# Editing a nanobody against UPF0235 protein KDK06_03800

The target is the bacterial UPF0235 protein KDK06_03800: MSWYNWQGADLLLTIHARPNARQAGIDGLHGAALAVRVAAPARDNRANVALCETLADAFAVPRRQVVLERGHGGRDKRLRVIAPPALPDWFLALGGTPPD

The starting binder, a nanobody numbered sequentially along its chain: QVQLVESGGGLVQAGGSLRLSCAASGATFDIDFMTWFRQAPGKEREFVAAVTPSNGSTTYLPSVKGRFTISRDNAKNTVYLQMSSLKPEDTAVYYCGGFNFGLGRGTGSFNYWGQGTQVTVSS

A model of the two together, with the target as the first chain:
Amino acid sequence: MSWYNWQGADLLLTIHARPNARQAGIDGLHGAALAVRVAAPARDNRANVALCETLADAFAVPRRQVVLERGHGGRDKRLRVIAPPALPDWFLALGGTPPD
Amino acid sequence: QVQLVESGGGLVQAGGSLRLSCAASGATFDIDFMTWFRQAPGKEREFVAAVTPSNGSTTYLPSVKGRFTISRDNAKNTVYLQMSSLKPEDTAVYYCGGFNFGLGRGTGSFNYWGQGTQVTVSS
Repeated sequence: MSWYNWQGADLLLTIHARPNARQAGIDGLHGAALAVRVAAPARDNRANVALCETLADAFAVPRRQVVLERGHGGRDKRLRVIAPPALPDWFLALGGTPPD
Repeated sequence: QVQLVESGGGLVQAGGSLRLSCAASGATFDIDFMTWFRQAPGKEREFVAAVTPSNGSTTYLPSVKGRFTISRDNAKNTVYLQMSSLKPEDTAVYYCGGFNFGLGRGTGSFNYWGQGTQVTVSS
């Protein structure tokens, strides 16, 4: 099982969210998931919004290219990055590969 | 500021073993994860292995999986790369890199690099 997979040009991510962080960011791998710190409380939709913003920053893509698809109420989530034009060094450093 | 210092490189015969170390000093809580890369002459730098200090998760370049093991000693702020069954193709300068999301936000680049340690595998 992988923390990411490609669906055409889109990147699907398995996410383990860590809310209430002092600073948002990529926190490496947690099992078969990408661990992501979120600078927002676990309550309501704010953590989900902050997660998407964090990943948009991490991939250097507009917020609209990051979609939370599953796990709105939990810490284990599936998220889509729509057609990222480039892959950041941190993605490659965690063993990510381009599509095809 | 964070400083990364690699050690443990050297000359070894094919089939042999080496253990590389990467000692981190300074504001080490600024490092979200640490990674080994390598660069052979005339080639691009390539990912070798990564470890996440907070949970111990590891990831490997497929061609080294089963031969190399990355680990971390949290008390020493040191990451190790145990290399076994070495091949001439493993010859490269091995670099330790550190990533902090806040410092590299929007760029995707690593924030900290060591000087590298030479590994030479003779046939």

The structures here are computed models, and whether a change helps, hurts or makes no difference was likewise judged by computation, not measured.

## F99->Y

The starting design is the first current lead. F99 sits in CDR3, the longest of the nanobody's binding loops. The swap to tyrosine keeps the aromatic ring and adds a hydroxyl. What F99 touched beforehand can't be said, because the starting design has no reliably modelled placement on the target.

Affinity for the target after F99->Y is predicted to be about unchanged, so the starting design remains the lead. In the variant's model, Y99 rests against the target's W90. Both side chains at this position are aromatic, which may be why so little changes.

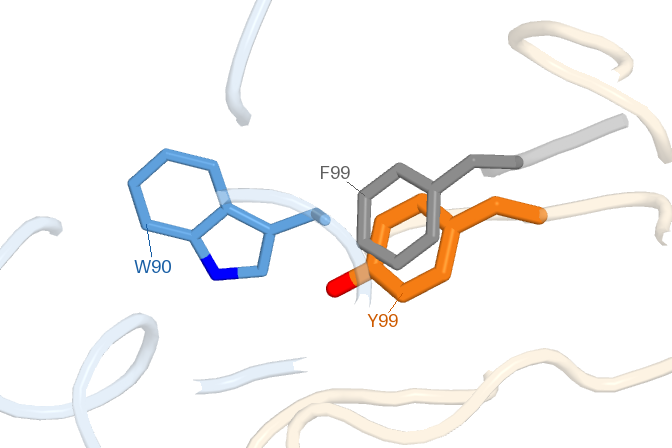
F99->Y in close-up, with the old side chain in gray, the new one in orange and the target's W90 in blue. These views use one predicted model apiece and draw its polar contacts as dashes; the text goes by what most predictions agree on, which may be fewer bonds.

## F101->Y

This swap, also in CDR3, is made on the starting design and again adds a hydroxyl to a phenylalanine. As before, the old residue's contacts are unknown.

The F101->Y variant is predicted to bind the target far better, and it becomes the current lead. Now there is a confident model. Y101 lies against the target's G25, I26, A58 and W90, while its backbone hydrogen-bonds with the backbone of I26 and also to R37. The only chemical difference is the hydroxyl, so a polar group may suit this spot better than a purely hydrophobic ring. With no reliable earlier model to compare, that remains a guess.

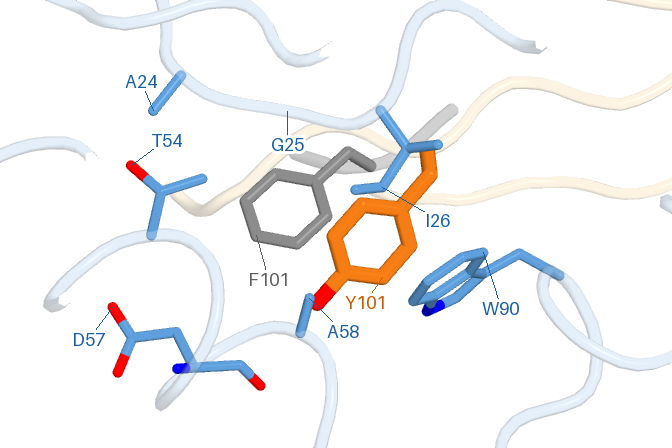
F101->Y in close-up, with the target's A24, G25, I26, T54, D57, A58 and W90.

## T35->Y / T52->I

Two threonines change together on the current lead. T35, in CDR1, uses its side chain to hydrogen-bond to the backbone of the target's A93. T52, in CDR2, does the same to the backbone of L29. Tyrosine is much larger than threonine; isoleucine is close to it in size but has no hydroxyl.

Relative to the current lead, T35->Y / T52->I is predicted to bind much worse, and the lead stays as it was. The model no longer finds a trustworthy placement, so neither new residue has contacts to describe. Isoleucine cannot replace the hydrogen bond from T52, which may contribute, but this variant can't divide the blame between the two swaps.

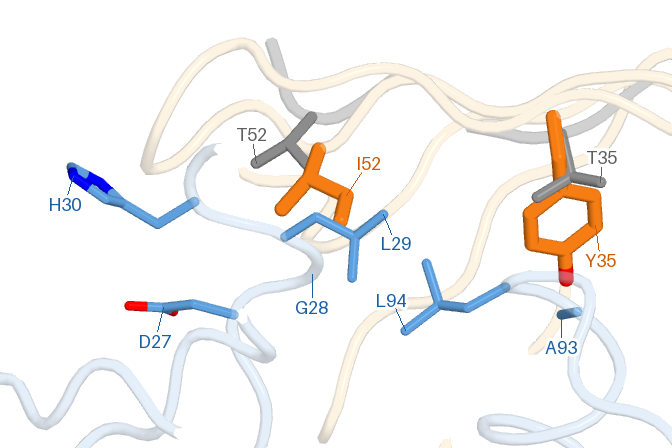
T35->Y / T52->I laid onto the earlier design's pose, with the target's D27, G28, L29, H30, A93 and L94.

## D32->L

D32 is in CDR1, between two opposite charges. It forms a salt bridge with the target's R37, but also lies against D27, whose negative charge matches its own. Leucine replaces the acid with a bulky hydrophobic side chain.

Affinity for the target after D32->L is predicted to be far lower, and the lead is kept. No dependable pose emerges for L32. A likely reason is that a large, greasy side chain is poorly suited to a place beside two charged target residues.

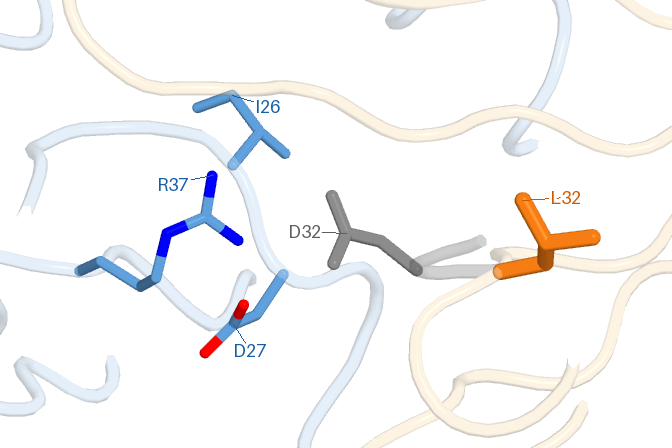
D32->L laid onto the earlier design's pose, with the target's I26, D27 and R37.

## N111->L

N111 lies near the end of CDR3 and has no lasting contact with the target in the current lead. The swap trades a polar amide for a hydrophobic side chain.

The N111->L variant is predicted to bind the target better, and it becomes the current lead. L111 makes only a glancing contact with the target's A93. Leucine may be more at home than asparagine near that small nonpolar residue, though so slight a contact doesn't fully explain the gain.

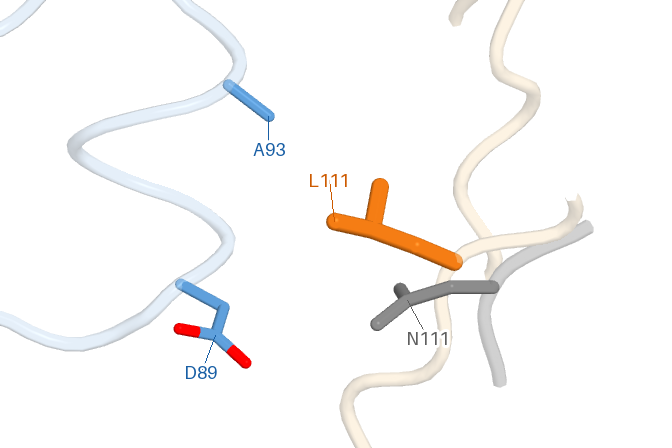
N111->L in close-up, with the target's D89 and A93.

## A50->M / T52->H

Both swaps are in CDR2, on the lead that now carries L111. A50 lightly brushes the target's A93 and L94, and the side chain of T52 still hydrogen-bonds to the backbone of L29. Methionine and histidine are both considerably bigger than the residues they replace.

Relative to the current lead, A50->M / T52->H is predicted to bind much worse, so it is not carried forward. The model again gives no reliable placement. Added bulk in a close-fitting region is a plausible cause, but the pair doesn't show which swap matters more.

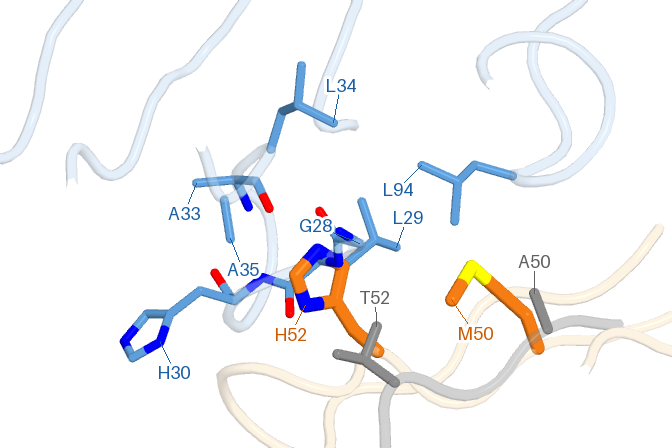
A50->M / T52->H laid onto the earlier design's pose, with the target's G28, L29, H30, A33, L34, A35 and L94.

## D32->L, on the lead with L111

The same CDR1 swap is now tried in a new background. D32 has the same surroundings as before: a salt bridge with the target's R37, and contact with the like-charged D27.

Affinity for the target after D32->L is again predicted to be far lower, and the lead stands. L32 has no confidently modelled contacts. The earlier inference still fits: a bulky hydrophobic side chain seems out of place among these charges, with or without L111.

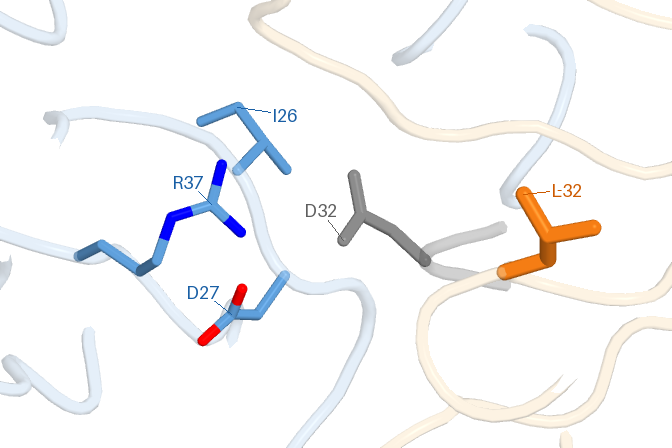
D32->L on the lead with L111, laid onto the earlier design's pose, with the target's I26, D27 and R37.

## G102->A

G102 follows Y101 in CDR3 and has no steady contact with the target. Alanine adds a single methyl group.

The G102->A variant is predicted to bind the target about as well, and the lead is unchanged. A102 makes no steady contact either, which fits the small effect.

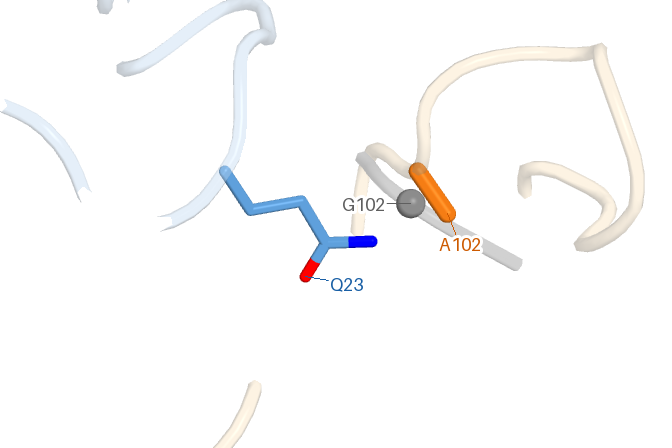
G102->A in close-up, with the target's Q23.

## P53->W / F99->Y

One swap is in CDR2 and the other in CDR3. P53 has no steady target contact, while F99 lies against the target's W90. F99->Y returns here on a different lead, alongside a large aromatic residue at position 53.

Relative to the current lead, P53->W / F99->Y is predicted to bind better, and both swaps are carried forward. Y99 now touches D89 as well as W90. W53 still has no steady contact, but elsewhere A50 settles against L94 and T52 against G28. The tyrosine's hydroxyl may suit the neighborhood of the charged D89, but the gain belongs to the pair, since neither swap was tested alone on this lead.

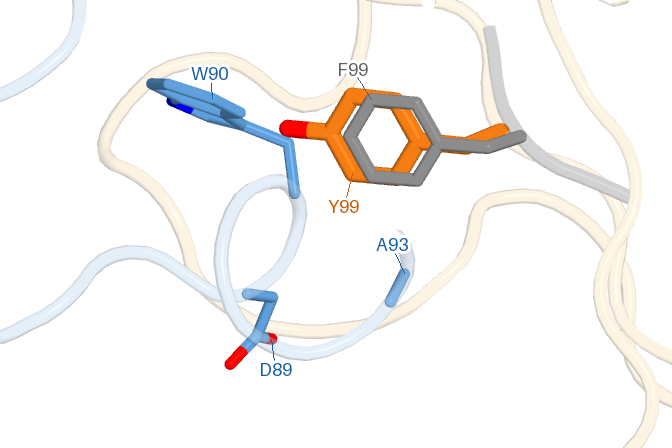
F99->Y from the paired variant in close-up, with the target's D89, W90 and A93.

## F29->S

F29 is in CDR1 and has no steady contact with the target. Serine replaces its large aromatic ring with a small polar side chain.

Affinity for the target after F29->S is predicted to be about unchanged, and the lead stays. S29 also lacks a steady contact, so the interface offers little reason for a difference.

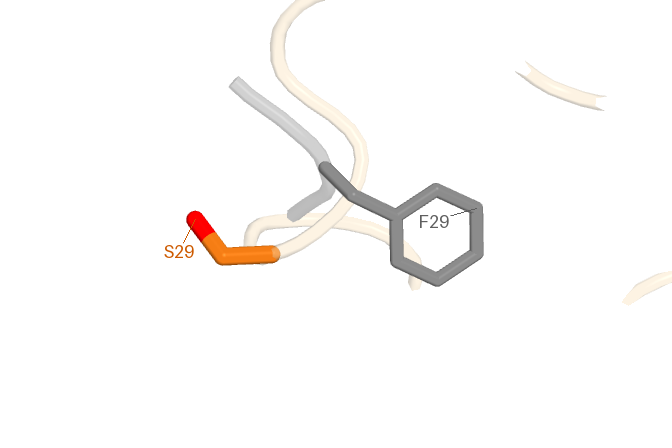
F29->S in close-up, with no target residue near enough to be drawn.

## G102->L

Position 102 comes up again, this time with a much larger hydrophobic side chain. G102 still has no steady contact.

The G102->L variant is predicted to bind the target about as well, without displacing the lead. L102 reaches the target's Q23, while Y101 loses its side-chain hydrogen bond to the backbone of A58. The gain and the loss may roughly cancel.

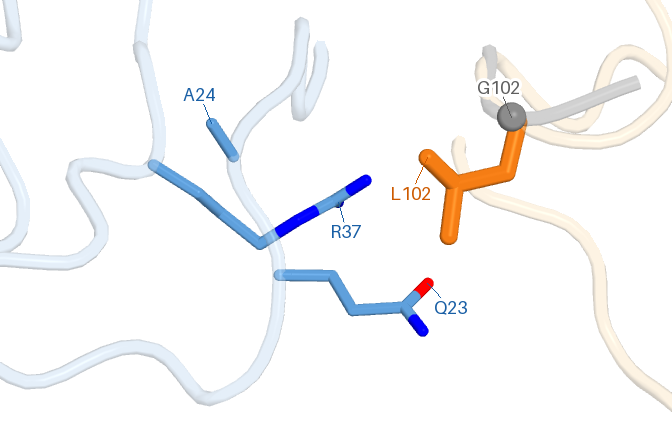
G102->L in close-up, with the target's Q23, A24 and R37.

## D32->G

Here D32 loses its side chain altogether, and with it the salt bridge to the target's R37 and the contact with like-charged D27.

Relative to the current lead, D32->G is predicted to bind about the same, and the lead is kept. G32 only grazes I26 and D27. Y101 gains contact with R37 but loses it with I26; A50 no longer touches L94, and S57 loses its side-chain hydrogen bond to the backbone of L29. Removing the acid costs a salt bridge but also relieves a repulsion, which may help explain the balance.

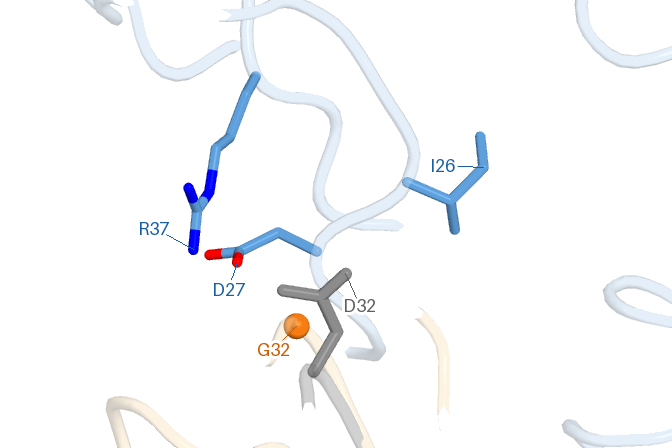
D32->G in close-up, with the target's I26, D27 and R37.

## Y99->R

Y99 lies against the target's D89 and W90. Arginine is long and positively charged, but not aromatic.

Affinity for the target after Y99->R is predicted to be far lower, and the lead remains. R99 still touches W90 but no longer D89, and Y101 loses its hydrogen bond to the backbone of A58. Losing the aromatic ring beside W90 is the likeliest cause; a charge opposite to that of D89 doesn't make up for it.

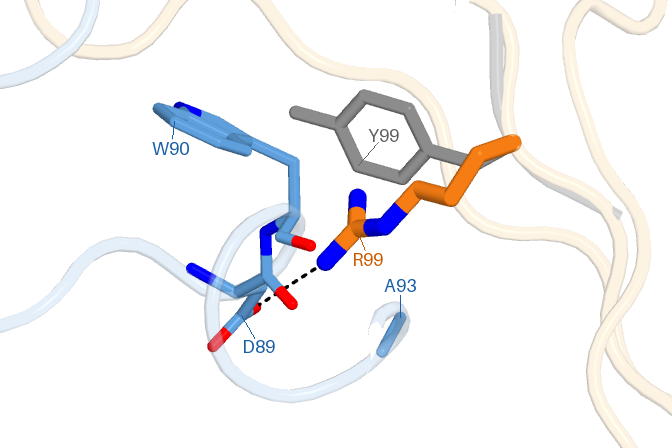
Y99->R in close-up, with the target's D89, W90 and A93.

## S109->F

S109, in CDR3, contributes through its backbone, which hydrogen-bonds to the target's D89. The swap puts a large aromatic side chain in place of a small polar one.

The S109->F variant is predicted to bind the target about as well, so the lead holds. F109 has no steady contact, and the backbone hydrogen bond is gone. That bond may therefore add little to the predicted affinity.

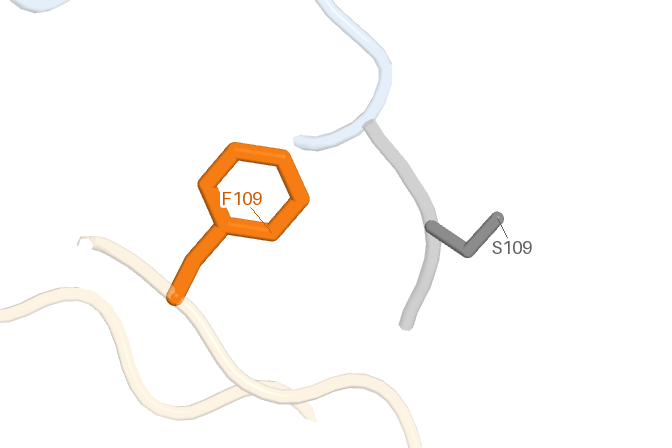
S109->F with the old binder laid onto the new pose, and no target residue near enough to be drawn.

## Y101->R

Y101 touches the target's G25, I26, A58 and W90, and its side chain hydrogen-bonds to the backbone of A58. Arginine gives up the ring and brings a positive charge.

Relative to the current lead, Y101->R is predicted to bind about the same, and the lead is unchanged. The listed contacts disappear, and R101 sits near the like-charged R37. Nothing in these contacts explains why so little affinity is predicted to be lost.

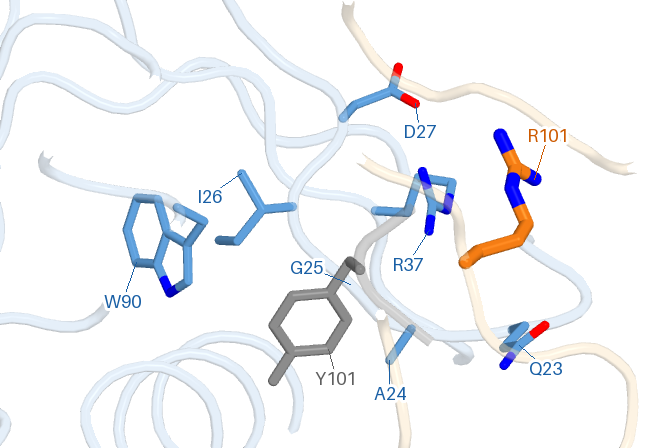
Y101->R in close-up, with the target's Q23, A24, G25, I26, D27, R37 and W90.

## Y99->G

Glycine removes the whole side chain that lies against the target's D89 and W90.

Affinity for the target after Y99->G is predicted to be far lower, and the lead stays. The model has no confident placement for the variant. As with arginine, the aromatic ring is missing, which probably leaves W90 without a suitable partner.

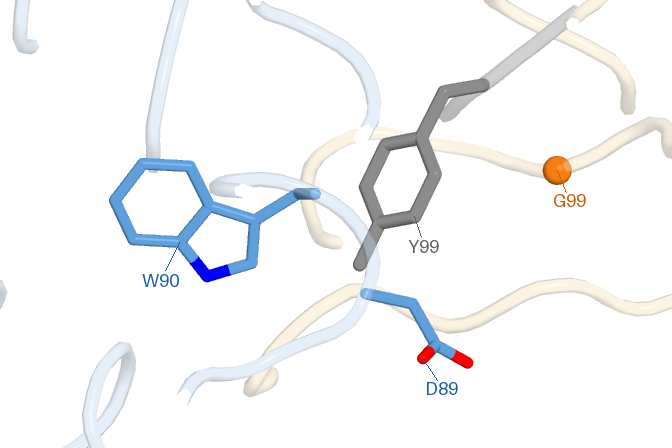
Y99->G in close-up, with the target's D89 and W90.

## T52->I

This swap now stands alone. T52 lies against the target's G28, and its side chain hydrogen-bonds to the backbone of L29.

The T52->I variant is predicted to bind the target far worse, and it is not carried forward. I52 only skims G28 and L94, the whole pose shifts, and D32 loses its contacts with D27 and R37. Isoleucine is similar in size to threonine but can't form the hydrogen bond, so the lost hydroxyl is the probable cause.

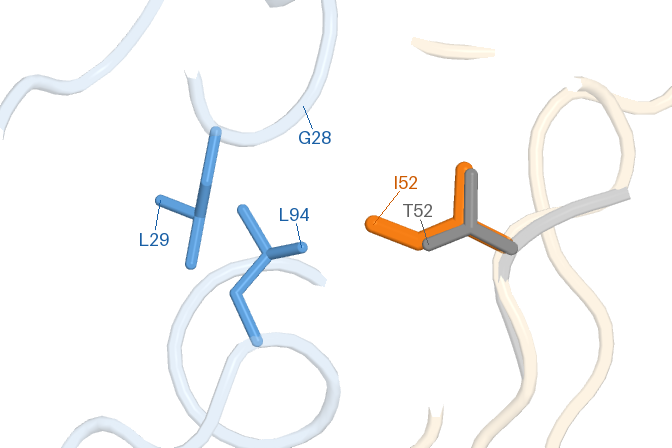
T52->I with the old binder laid onto the new pose, and the target's G28, L29 and L94.

## The overall best design

The best design by prediction is the lead carrying F101->Y, N111->L, P53->W and F99->Y. It is predicted to bind far better than the starting design: QVQLVESGGGLVQAGGSLRLSCAASGATFDIDFMTWFRQAPGKEREFVAAVTWSNGSTTYLPSVKGRFTISRDNAKNTVYLQMSSLKPEDTAVYYCGGYNYGLGRGTGSFLYWGQGTQVTVSS

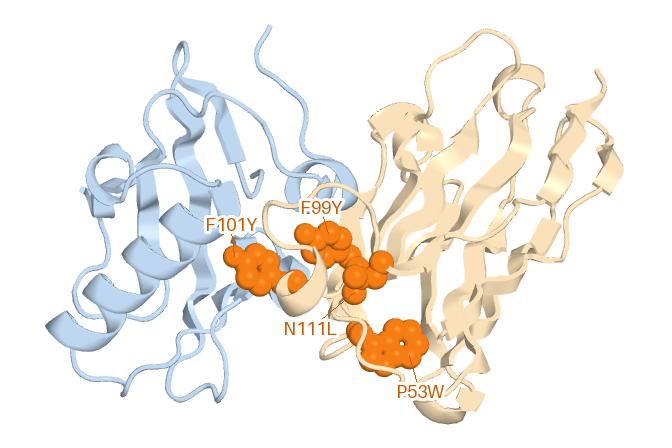
The whole final complex, with the target in pale blue, the binder in pale orange and the side chains that differ from the start as orange spheres.

## What this target wants from a binder

The predictions favor an aromatic side chain at position 99, against the target's W90. Phenylalanine and tyrosine both serve in the models, while arginine and glycine are predicted to be far worse. Tyrosine's advantage over phenylalanine is unsettled, because it helped only alongside P53->W.

At position 52, they favor a small side chain that can hydrogen-bond to the backbone of L29. Isoleucine alone is predicted to be very costly, and histidine failed in a pair. Keeping T35 and A50 is the cautious choice, though their swaps were never tested alone.

Position 32 should avoid bulky hydrophobic side chains near D27 and R37. Aspartate works in the models and glycine is predicted to do about as well, so the salt bridge seems dispensable. At 101, tyrosine is strongly favored over phenylalanine, yet arginine ranks level with tyrosine, so the ring itself may not be essential. Leucine is favored over asparagine at 111, while 29, 102 and 109 are predicted to tolerate the changes tried.

Around these positions, the final model has F33, F37, F47 and F110 covering the nonpolar patch at A93 and L94, N55 and S57 hydrogen-bonding to the backbone of L29, and R105 forming a salt bridge with D57. None of these was varied, so their importance is inferred from contacts alone.